Biochemist: What surface does this binder cover on its target, the bacterial mycothiol-dependent maleylpyruvate isomerase metal-binding domain-containing protein?

Structural biologist: A stretch of helices and loops, with methionines and other nonpolar residues beside histidines and glutamates. All structures and outcomes here are computed, and none is measured.

Biochemist: The target sequence is: MAAKAEALAKQFEAKVQEATAVLDRLSDADWKKTTSAEKWTVGVVAHHMAGGHEGIAGIIKTVAGGQSISNFTMDMLHDMNAKHAQEHAKATKAETVALHKKSAAAAAAVLRGLSDTDLAKSGTVLTGMPPMSVEQVVGGILLNHIDEHLKSIRATVGA

The starting 72-residue minibinder is: SLEEKAEELVEEIKKMDYDERREIGKQLANPKKRKETLKEMFEVDEITDKEVPRGAIPLFIAAVLWFLFPPQ

Co-folded model of the target and the binder:
């Protein structure tokens, strides 16, 4: 197991644990407040963040395998997120925390499976953009995705 | 350096509202607009093909991090 991949997995797990603590403390009233950044309820933001771990890990696995994502545009991403917000508008805190833990475990397993060679591989993640390395997807997207959504939730609920 | 300026721009983007960040992301994801957007943001007359990903990737990430990957 590569030392770099283990360090990234530990960083990811630390952020997941921080997010879990924040979610556990949210009241029912907090859950229903609307964020200014995403313009979704806190509950939808939390559910979206939770599912994102495994989704982004799938991209990491694709690029680590030497592949690119052939058709994934900004408009598609926007539509997927909007559909998710509609479909999960009534997601409970219990369901969301469960998804968060399960999705995070899947993502951590992907990270721990990466070699140094895998981390250096590059591929197209979003149509039109220059290729990104696996390491860039991990550090730039997977880790920061948690930070940005958690920051938004905290700002909304006054924590 | 290009990296130092990119770090400054990342912090500026993070202060922008969601609609501004989304628009920057769209411009950087458009191959026809990407170079001109980078020249404007970095305040340079020229940007080489090797420099494009060094500027575009960090700025794009900062611009679209509010978007999310839904559960699969």
């Amino acid at each position: 197991m590569a030392a770099k991949a283990e360090a990234l997995a530990k960083q990811f797990e630390a952020k997941v644990q921080e997010a879990t603590a924040v979610l556990d403390r949210l009241s029912d009233a907090d859950w229903k407040k609307t964020t200014s950044a995403e313009k979704w309820t806190v509950g939808v933001v939390a559910h979206h963040m939770a599912g994102g771990h495994e989704g982004i890990a799938g991209i990491i696995k694709t690029v680590a395998g030497g592949q690119s994502i052939s058709n994934f545009t900004m408009d598609m991403l926007h539509d997927m997120n909007a559909k998710h917000a509609q479909e999960h508008a009534k997601a409970t805190k219990a369901e969301t925390v469960a998804l968060h833990k399960k999705s995070a475990a899947a993502a951590a397993a992907v990270l721990r499976g990466l070699s140094d060679t895998d981390l250096a591989k590059s591929g197209t993640v979003l149509t039109g953009m220059p290729p990104m390395s696996v390491e860039q997807v991990v550090g730039g997207i997977l880790l920061n995705h948690i930070d940005e959504h958690l920051k938004s939730i905290r700002a909304t609920v006054g924590a | 350096s290009l990296e130092e300026k990119a770090e400054e721009l990342v912090e500026e983007i993070k202060k922008m509202d969601y609609d501004e960040r989304r628009e920057i992301g769209k411009q950087l994801a458009n191959p026809k607009k990407r170079k001109e957007t980078l020249k404007e943001m970095f305040e340079v007359d020229e940007i080489t093909d090797k420099e494009v990903p060094r500027g575009a990737i960090p700025l794009f990430i900062a611009a679209v991090l509010w978007f999310l990957f839904p559960p699969q």

Each variant is compared with the incumbent, the best design so far. Tell me if F67Y+F69Y compromises binding.

Structural biologist: Yes, predicted binding is compromised. Binder Phe67 lies against target Met74 and Leu77, and Phe69 against Phe72 and Leu77. These oily surroundings may not suit added hydroxyls, but the variant has no reliable placement to inspect.

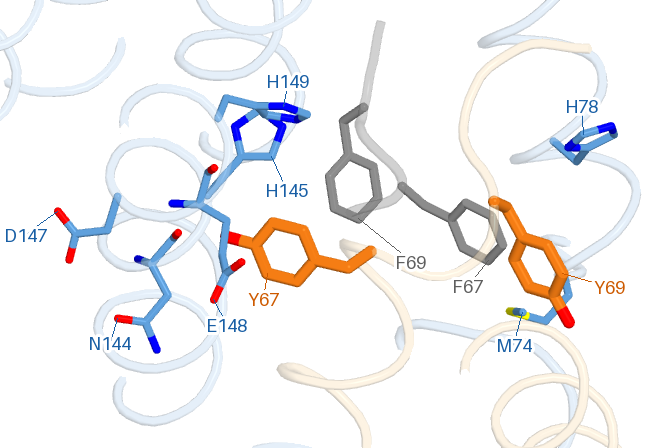
F67Y+F69Y overlaid on the earlier pose near target Met74, His78 and His145, with old side chains gray, new ones orange and target residues blue. Here and below, any dashes link polar atoms that lie close in one sampled model; a bond that most other predictions lack is treated as absent in the text.

Biochemist: Does K14Q+V64I compromise binding relative to the incumbent?

Structural biologist: No, it roughly matches it in the prediction. Gln14 hydrogen-bonds to target Glu148, which Lys14 only grazes, and Ile64 meets target Met74 as valine does. A backbone hydrogen bond from binder Leu68 disappears, perhaps offsetting the gains. The starting design stays.

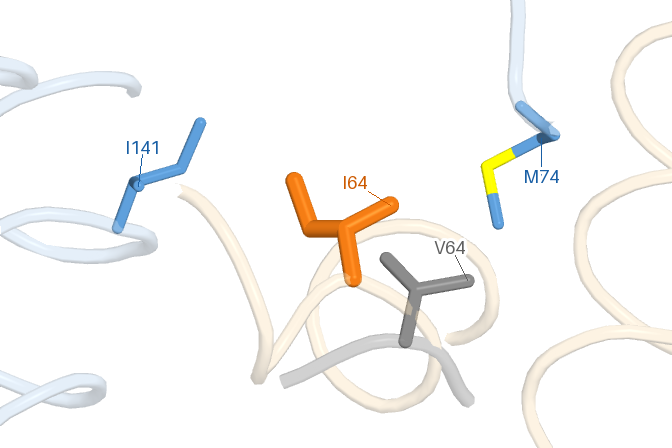
V64I beside target Met74 and Ile141.

Biochemist: Does K14E+D19Y+P71L weaken or strengthen the grip?

Structural biologist: It weakens the predicted grip. The original residues make little contact, and the variant finds no dependable pose. Glu14 could repel target Glu148, but the three replacements cannot be separated.

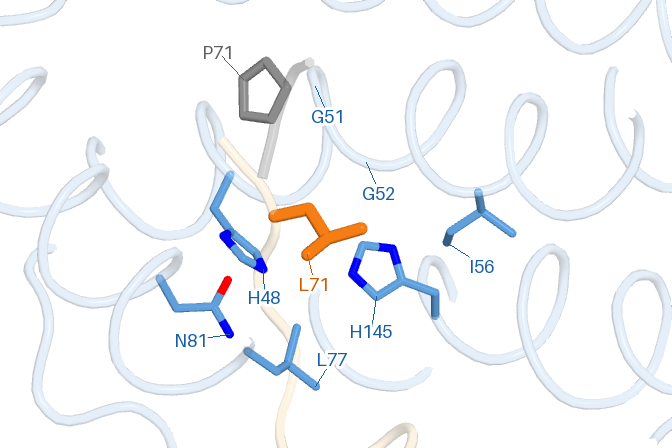
P71L overlaid on the earlier pose near target His48, Gly51 and Gly52.

Biochemist: How would you characterise the impact of R22Y+F69S on the bound state?

Structural biologist: The modelled bound state is stabilised, and this becomes the incumbent. In binder helix 2, Tyr22 keeps arginine's contact with target His78, adds Met74 and hydrogen-bonds to Asp75. Ser69, in the tail, gives up phenylalanine's packing. Tyrosine's ring and hydroxyl plausibly supply the gain, though neither replacement appears alone.

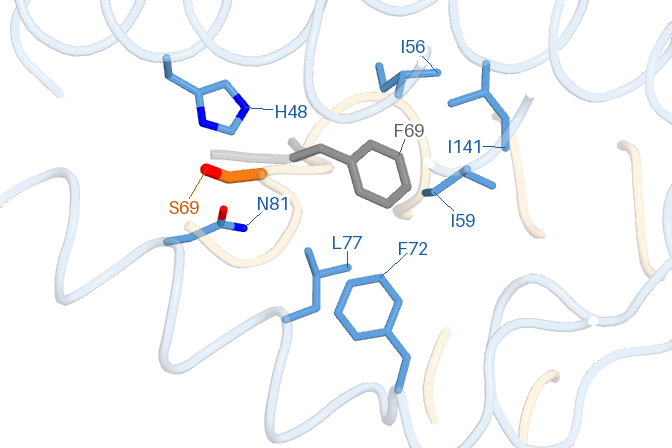
F69S among target His48, Phe72, Leu77 and Asn81.

Biochemist: Characterise the effect of D17F+Y18H on binding.

Structural biologist: Very unfavourable: predicted binding suffers greatly, with no credible pose. In the incumbent, Asp17 forms a salt bridge with target Lys39, while Tyr18 hydrogen-bonds to target Ala37, His78 and Asn81. Phenylalanine lacks the charge, and histidine probably lacks the reach.

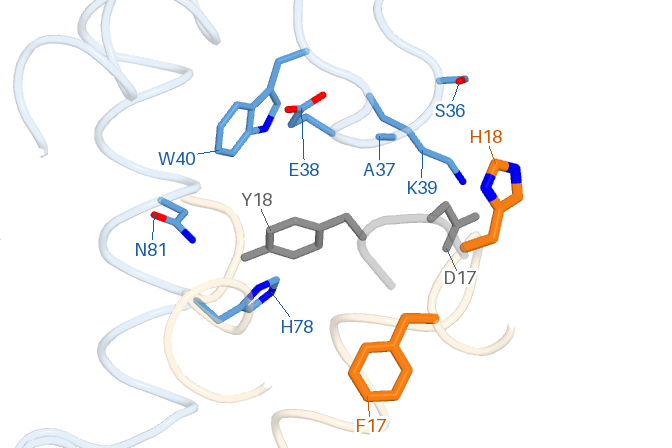
D17F+Y18H overlaid on the earlier pose near target Ala37, Lys39 and His78.

Biochemist: Tell me whether P53D+S69L leaves binding better or worse.

Structural biologist: Better, as computed, so both are carried forward. Ser69 hardly engages the target, whereas Leu69 nestles against Ile56 and Ile141, and its backbone hydrogen-bonds to His48 and His145. Asp53 loosens proline's contact with target Pro130, so leucine's nonpolar bulk seems the likelier contributor.

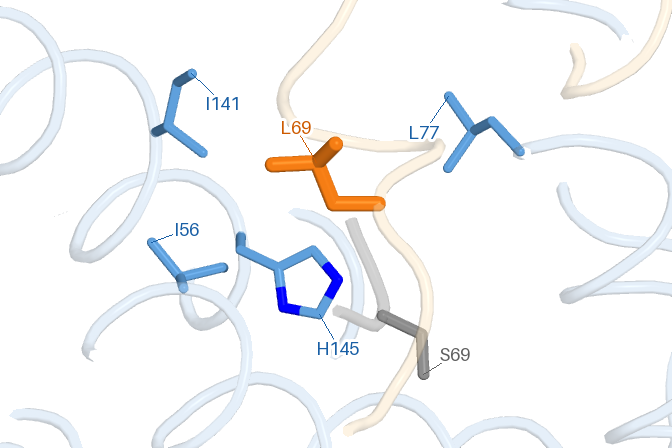
S69L overlaid in the new pose beside target Ile56, Ile141 and His145.

Biochemist: Tell me if G55Y+P58I+F67N compromises binding.

Structural biologist: It doesn't; predicted binding is far stronger, making this the incumbent. Phe67, at the end of helix 4, by now lies against target Ala37, Glu38, Glu148 and His149. Asn67 instead meets Trp40 and hydrogen-bonds to His48 and His149 and, through its backbone, Asn81. A compact amide seems to suit this polar site. Binder Tyr55 and Ile58 make no lasting contact, but could influence the helix.

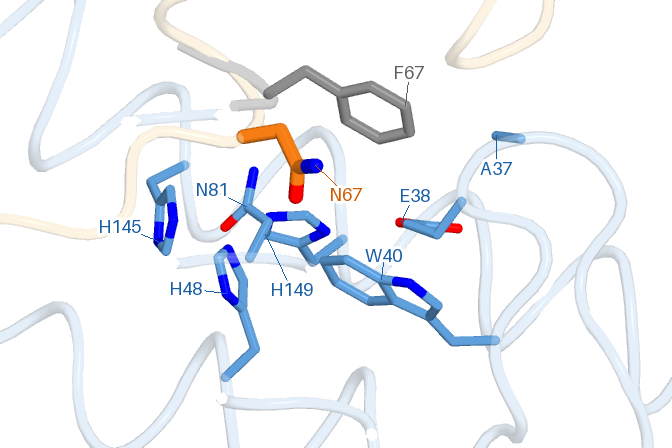
F67N among target Trp40, His48, Asn81 and His149.

Biochemist: Does A29V+N67L+L69F compromise binding relative to the incumbent?

Structural biologist: No, the prediction is about level, and the incumbent stays. Leu67 loses the histidine hydrogen bonds but keeps target Trp40 and Asn81. Val29 extends alanine's contact with target Met129 to Met74 and Gly128. Leu69 now sits by target His48, Met80, Asn81 and His84, and Phe69 keeps both histidines while reaching Gly51 and Gly52. Either added packing compensates or those hydrogen bonds are dispensable.

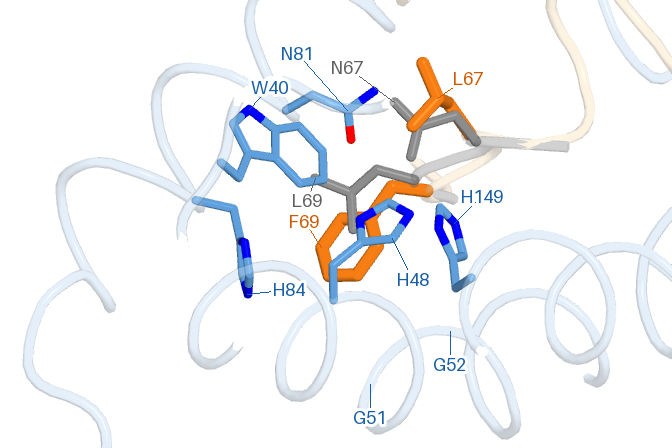
N67L+L69F near target Trp40, His48 and His84.

Biochemist: Does G25V+L28M+W66D weaken or strengthen the grip?

Structural biologist: It greatly weakens the modelled grip. Val25 and Met28 add packing on target Met74 and Met129. But Trp66 spans target Ala37, Glu38, Glu148 and His149, and Asp66 swaps that coverage for a negative charge near Glu148. Repulsion and lost packing could explain why the binder shifts.

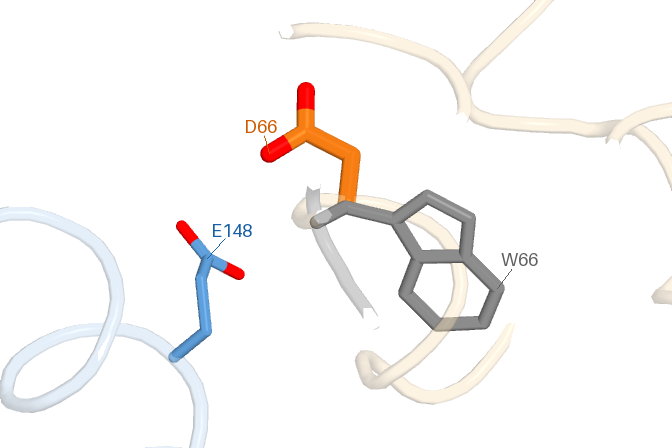
W66D overlaid in the new pose beside target Glu148.

Biochemist: What is the impact of W66G on the bound state?

Structural biologist: It is strongly destabilised in the prediction. Gly66 keeps the backbone hydrogen bond to target His149 but none of the ring's packing, and binder Asn67 leaves target Trp40. This single replacement shows the tryptophan matters, probably as an anchor.

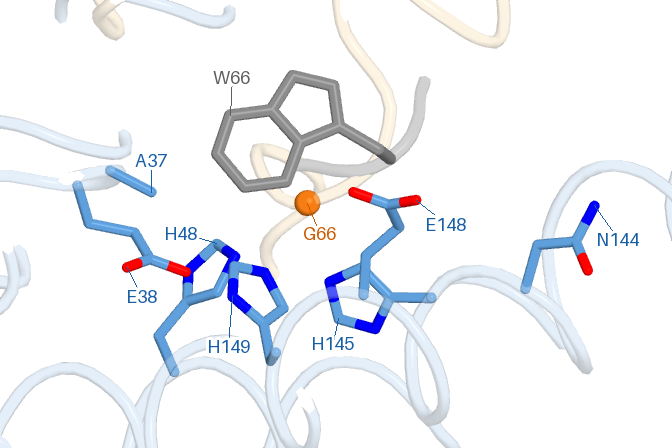
W66G near target Ala37, Glu38, Glu148 and His149.

Biochemist: Characterise the effect of I57L+W66F.

Structural biologist: Unfavourable: computed binding suffers badly. Phe66 retains target Glu148 and His149 but misses Ala37 and Glu38, suggesting one ring is too short. Leu57 also loses isoleucine's contact with target Pro130, so it may share responsibility.

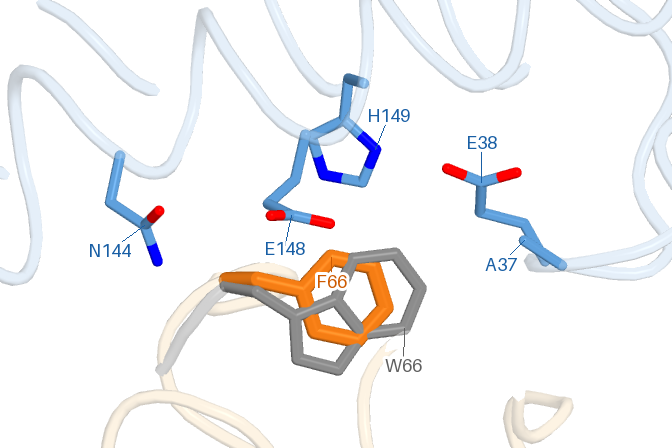
W66F near target Ala37, Glu38, Glu148 and His149.

Biochemist: Does N67F leave binding better or worse?

Structural biologist: Worse, by prediction. The restored phenylalanine only brushes the target, losing asparagine's hydrogen bonds and its contact with Trp40. This supports a role for Asn67 in the earlier gain. Since leucine is tolerated in combination, the ring's shape may matter as much as polarity.

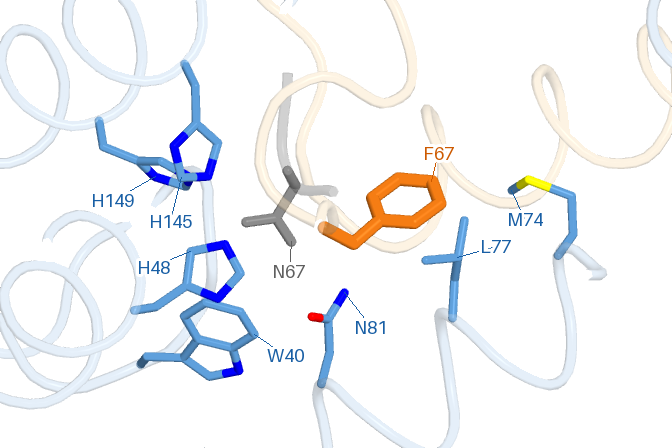
N67F near target Trp40, His48 and Asn81.

Biochemist: Tell me if K14V+P71T compromises binding.

Structural biologist: Yes, predicted binding is severely compromised. In this incumbent Lys14 forms a salt bridge with target Glu148, which valine cannot. Thr71 loses proline's packing on target Phe72, and binder Asp17 parts from target Lys39. Both ends of the interface seem to loosen.

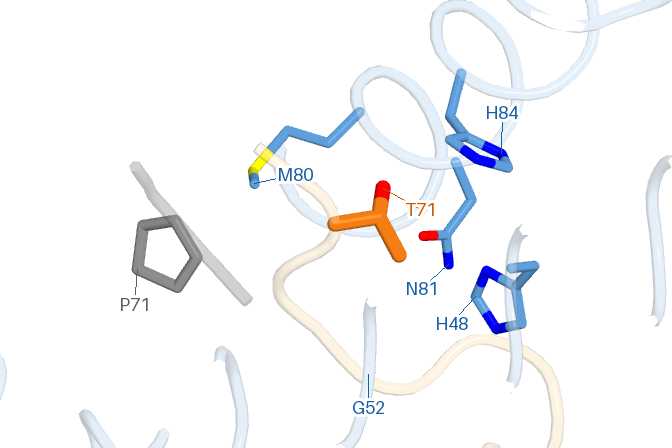
P71T overlaid in the new pose near target Met80 and His84.

Biochemist: Does D17E+R34F compromise binding relative to the incumbent?

Structural biologist: Yes, heavily, according to the model. Glu17 preserves the salt bridge to target Lys39, although binder Asp19 loses its own. In helix 3, Arg34 hydrogen-bonds to the backbone of target Gly128 and rests on Pro130, while Phe34 scarcely reaches either. Losing that donor is a plausible cause, though it isn't isolated.

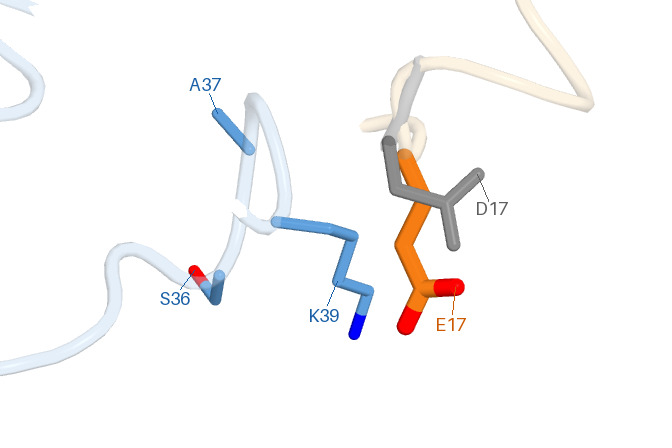
D17E beside target Ser36, Ala37 and Lys39.

Biochemist: Does Y22N+R34K+P70Q weaken or strengthen the grip?

Structural biologist: The expected grip is much weaker, with no trustworthy pose. The variant replaces Tyr22 on target Met74, Asp75 and His78, Arg34 on target Gly128, and Pro70 on target Gly55, Ile56 and Ile59. Lost rings or lysine's shorter reach could each contribute.

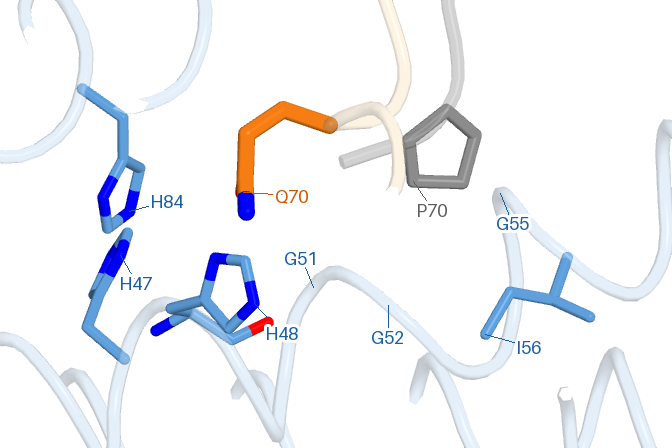
P70Q overlaid on the earlier pose near target Gly52, Gly55 and Ile56.

Biochemist: How would you characterise the impact of K50E on the bound state?

Structural biologist: The computed bound state is stabilised, and this becomes the incumbent. Neither lysine nor glutamate at this helix 4 position holds onto the target, and binder Ala29 loses target Met129. The contacts don't explain the gain.

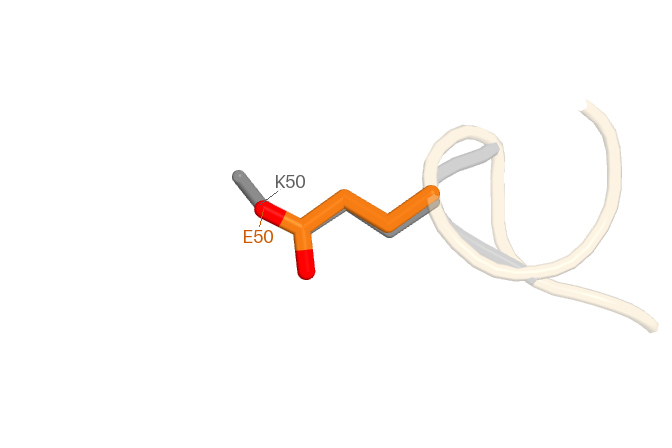
K50E, with no target residue close enough to draw.

Biochemist: Characterise the effect of L69H.

Structural biologist: Neutral: predicted binding is essentially unaltered, so leucine stays. His69 keeps target Met80, Asn81 and His84 but loses His48. This partly polar site appears to accept either side chain.

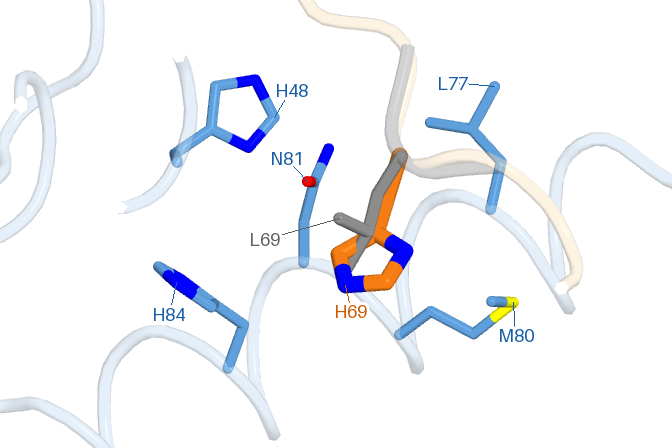
L69H among target His48, Met80, Asn81 and His84.

Biochemist: Does L28I leave binding better or worse?

Structural biologist: Neither; modelled binding looks about equal, and the incumbent remains. Ile28 sits more snugly on target Met129 than leucine does, apparently too small a change to matter.

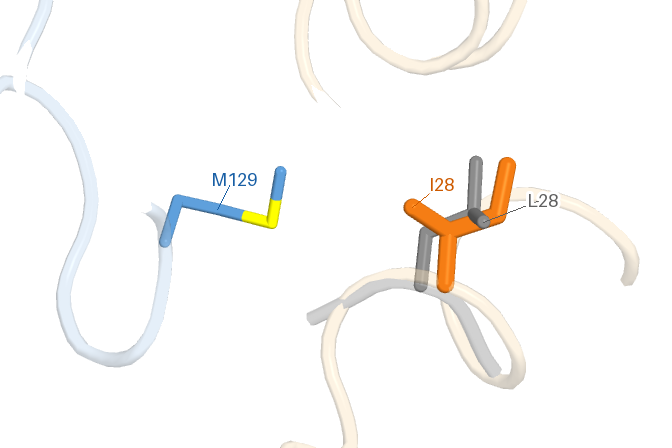
L28I beside target Met129.

Biochemist: Tell me if L65I+L68W compromises binding.

Structural biologist: Yes, the predicted loss is large. Leu65 lies on target Met132 and Ile141, and Leu68 on Phe72, Leu77 and Ile141. Ile65 loses Met132, while Trp68 trades Phe72 for Val125 and adds a backbone hydrogen bond to His48. Binder Lys14 also loses its salt bridge. Altered branching and extra bulk may unseat the binder.

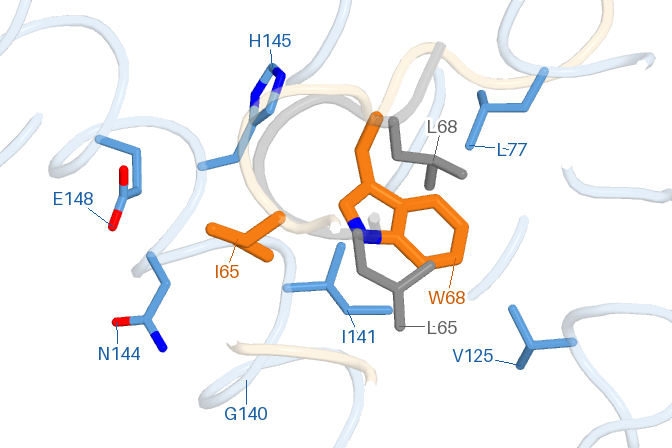
L65I+L68W near target Leu77, Val125 and Ile141.

Biochemist: Which design is best overall?

Structural biologist: The one carrying R22Y+K50E+P53D+G55Y+P58I+F67N+F69L, predicted to bind far better than the start, with a confidently modelled interface.

Its sequence is: SLEEKAEELVEEIKKMDYDERYEIGKQLANPKKRKETLKEMFEVDEITDEEVDRYAIILFIAAVLWNLLPPQ

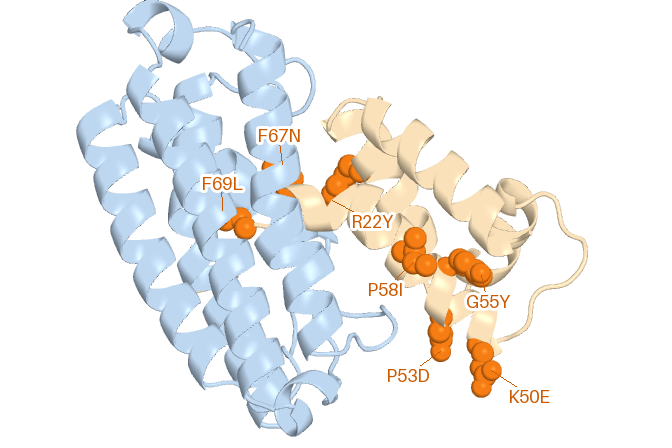
The final complex, with the target pale blue, the binder pale orange and side chains that differ from the start as orange spheres.

Biochemist: What does this target want from a binder?

Structural biologist: The predictions favour a nonpolar face on helix 4, where Ile57, Phe60, Ile61, Val64 and Leu65 cover target Met74, Met129, Met132 and their neighbours. They favour tryptophan's broad ring at binder position 66 and a compact residue, such as asparagine, at 67. In the tail, Leu68, Pro70 and Pro71 continue the packing, while position 69 is more forgiving.

Around that core, the modelled interface uses binder Tyr18 and Tyr22 near target His78, Lys14 and Arg21 against target Glu148, Asp17 and Asp19 against target Lys39, and Arg34 against the target's Gly128 backbone. The clearest predicted things to avoid are stripping away Trp66 and returning phenylalanine to 67. Evidence from combined replacements also argues against negative charge near target Glu148, extra bulk at binder position 68, and giving up those tyrosines, salt bridges or Arg34.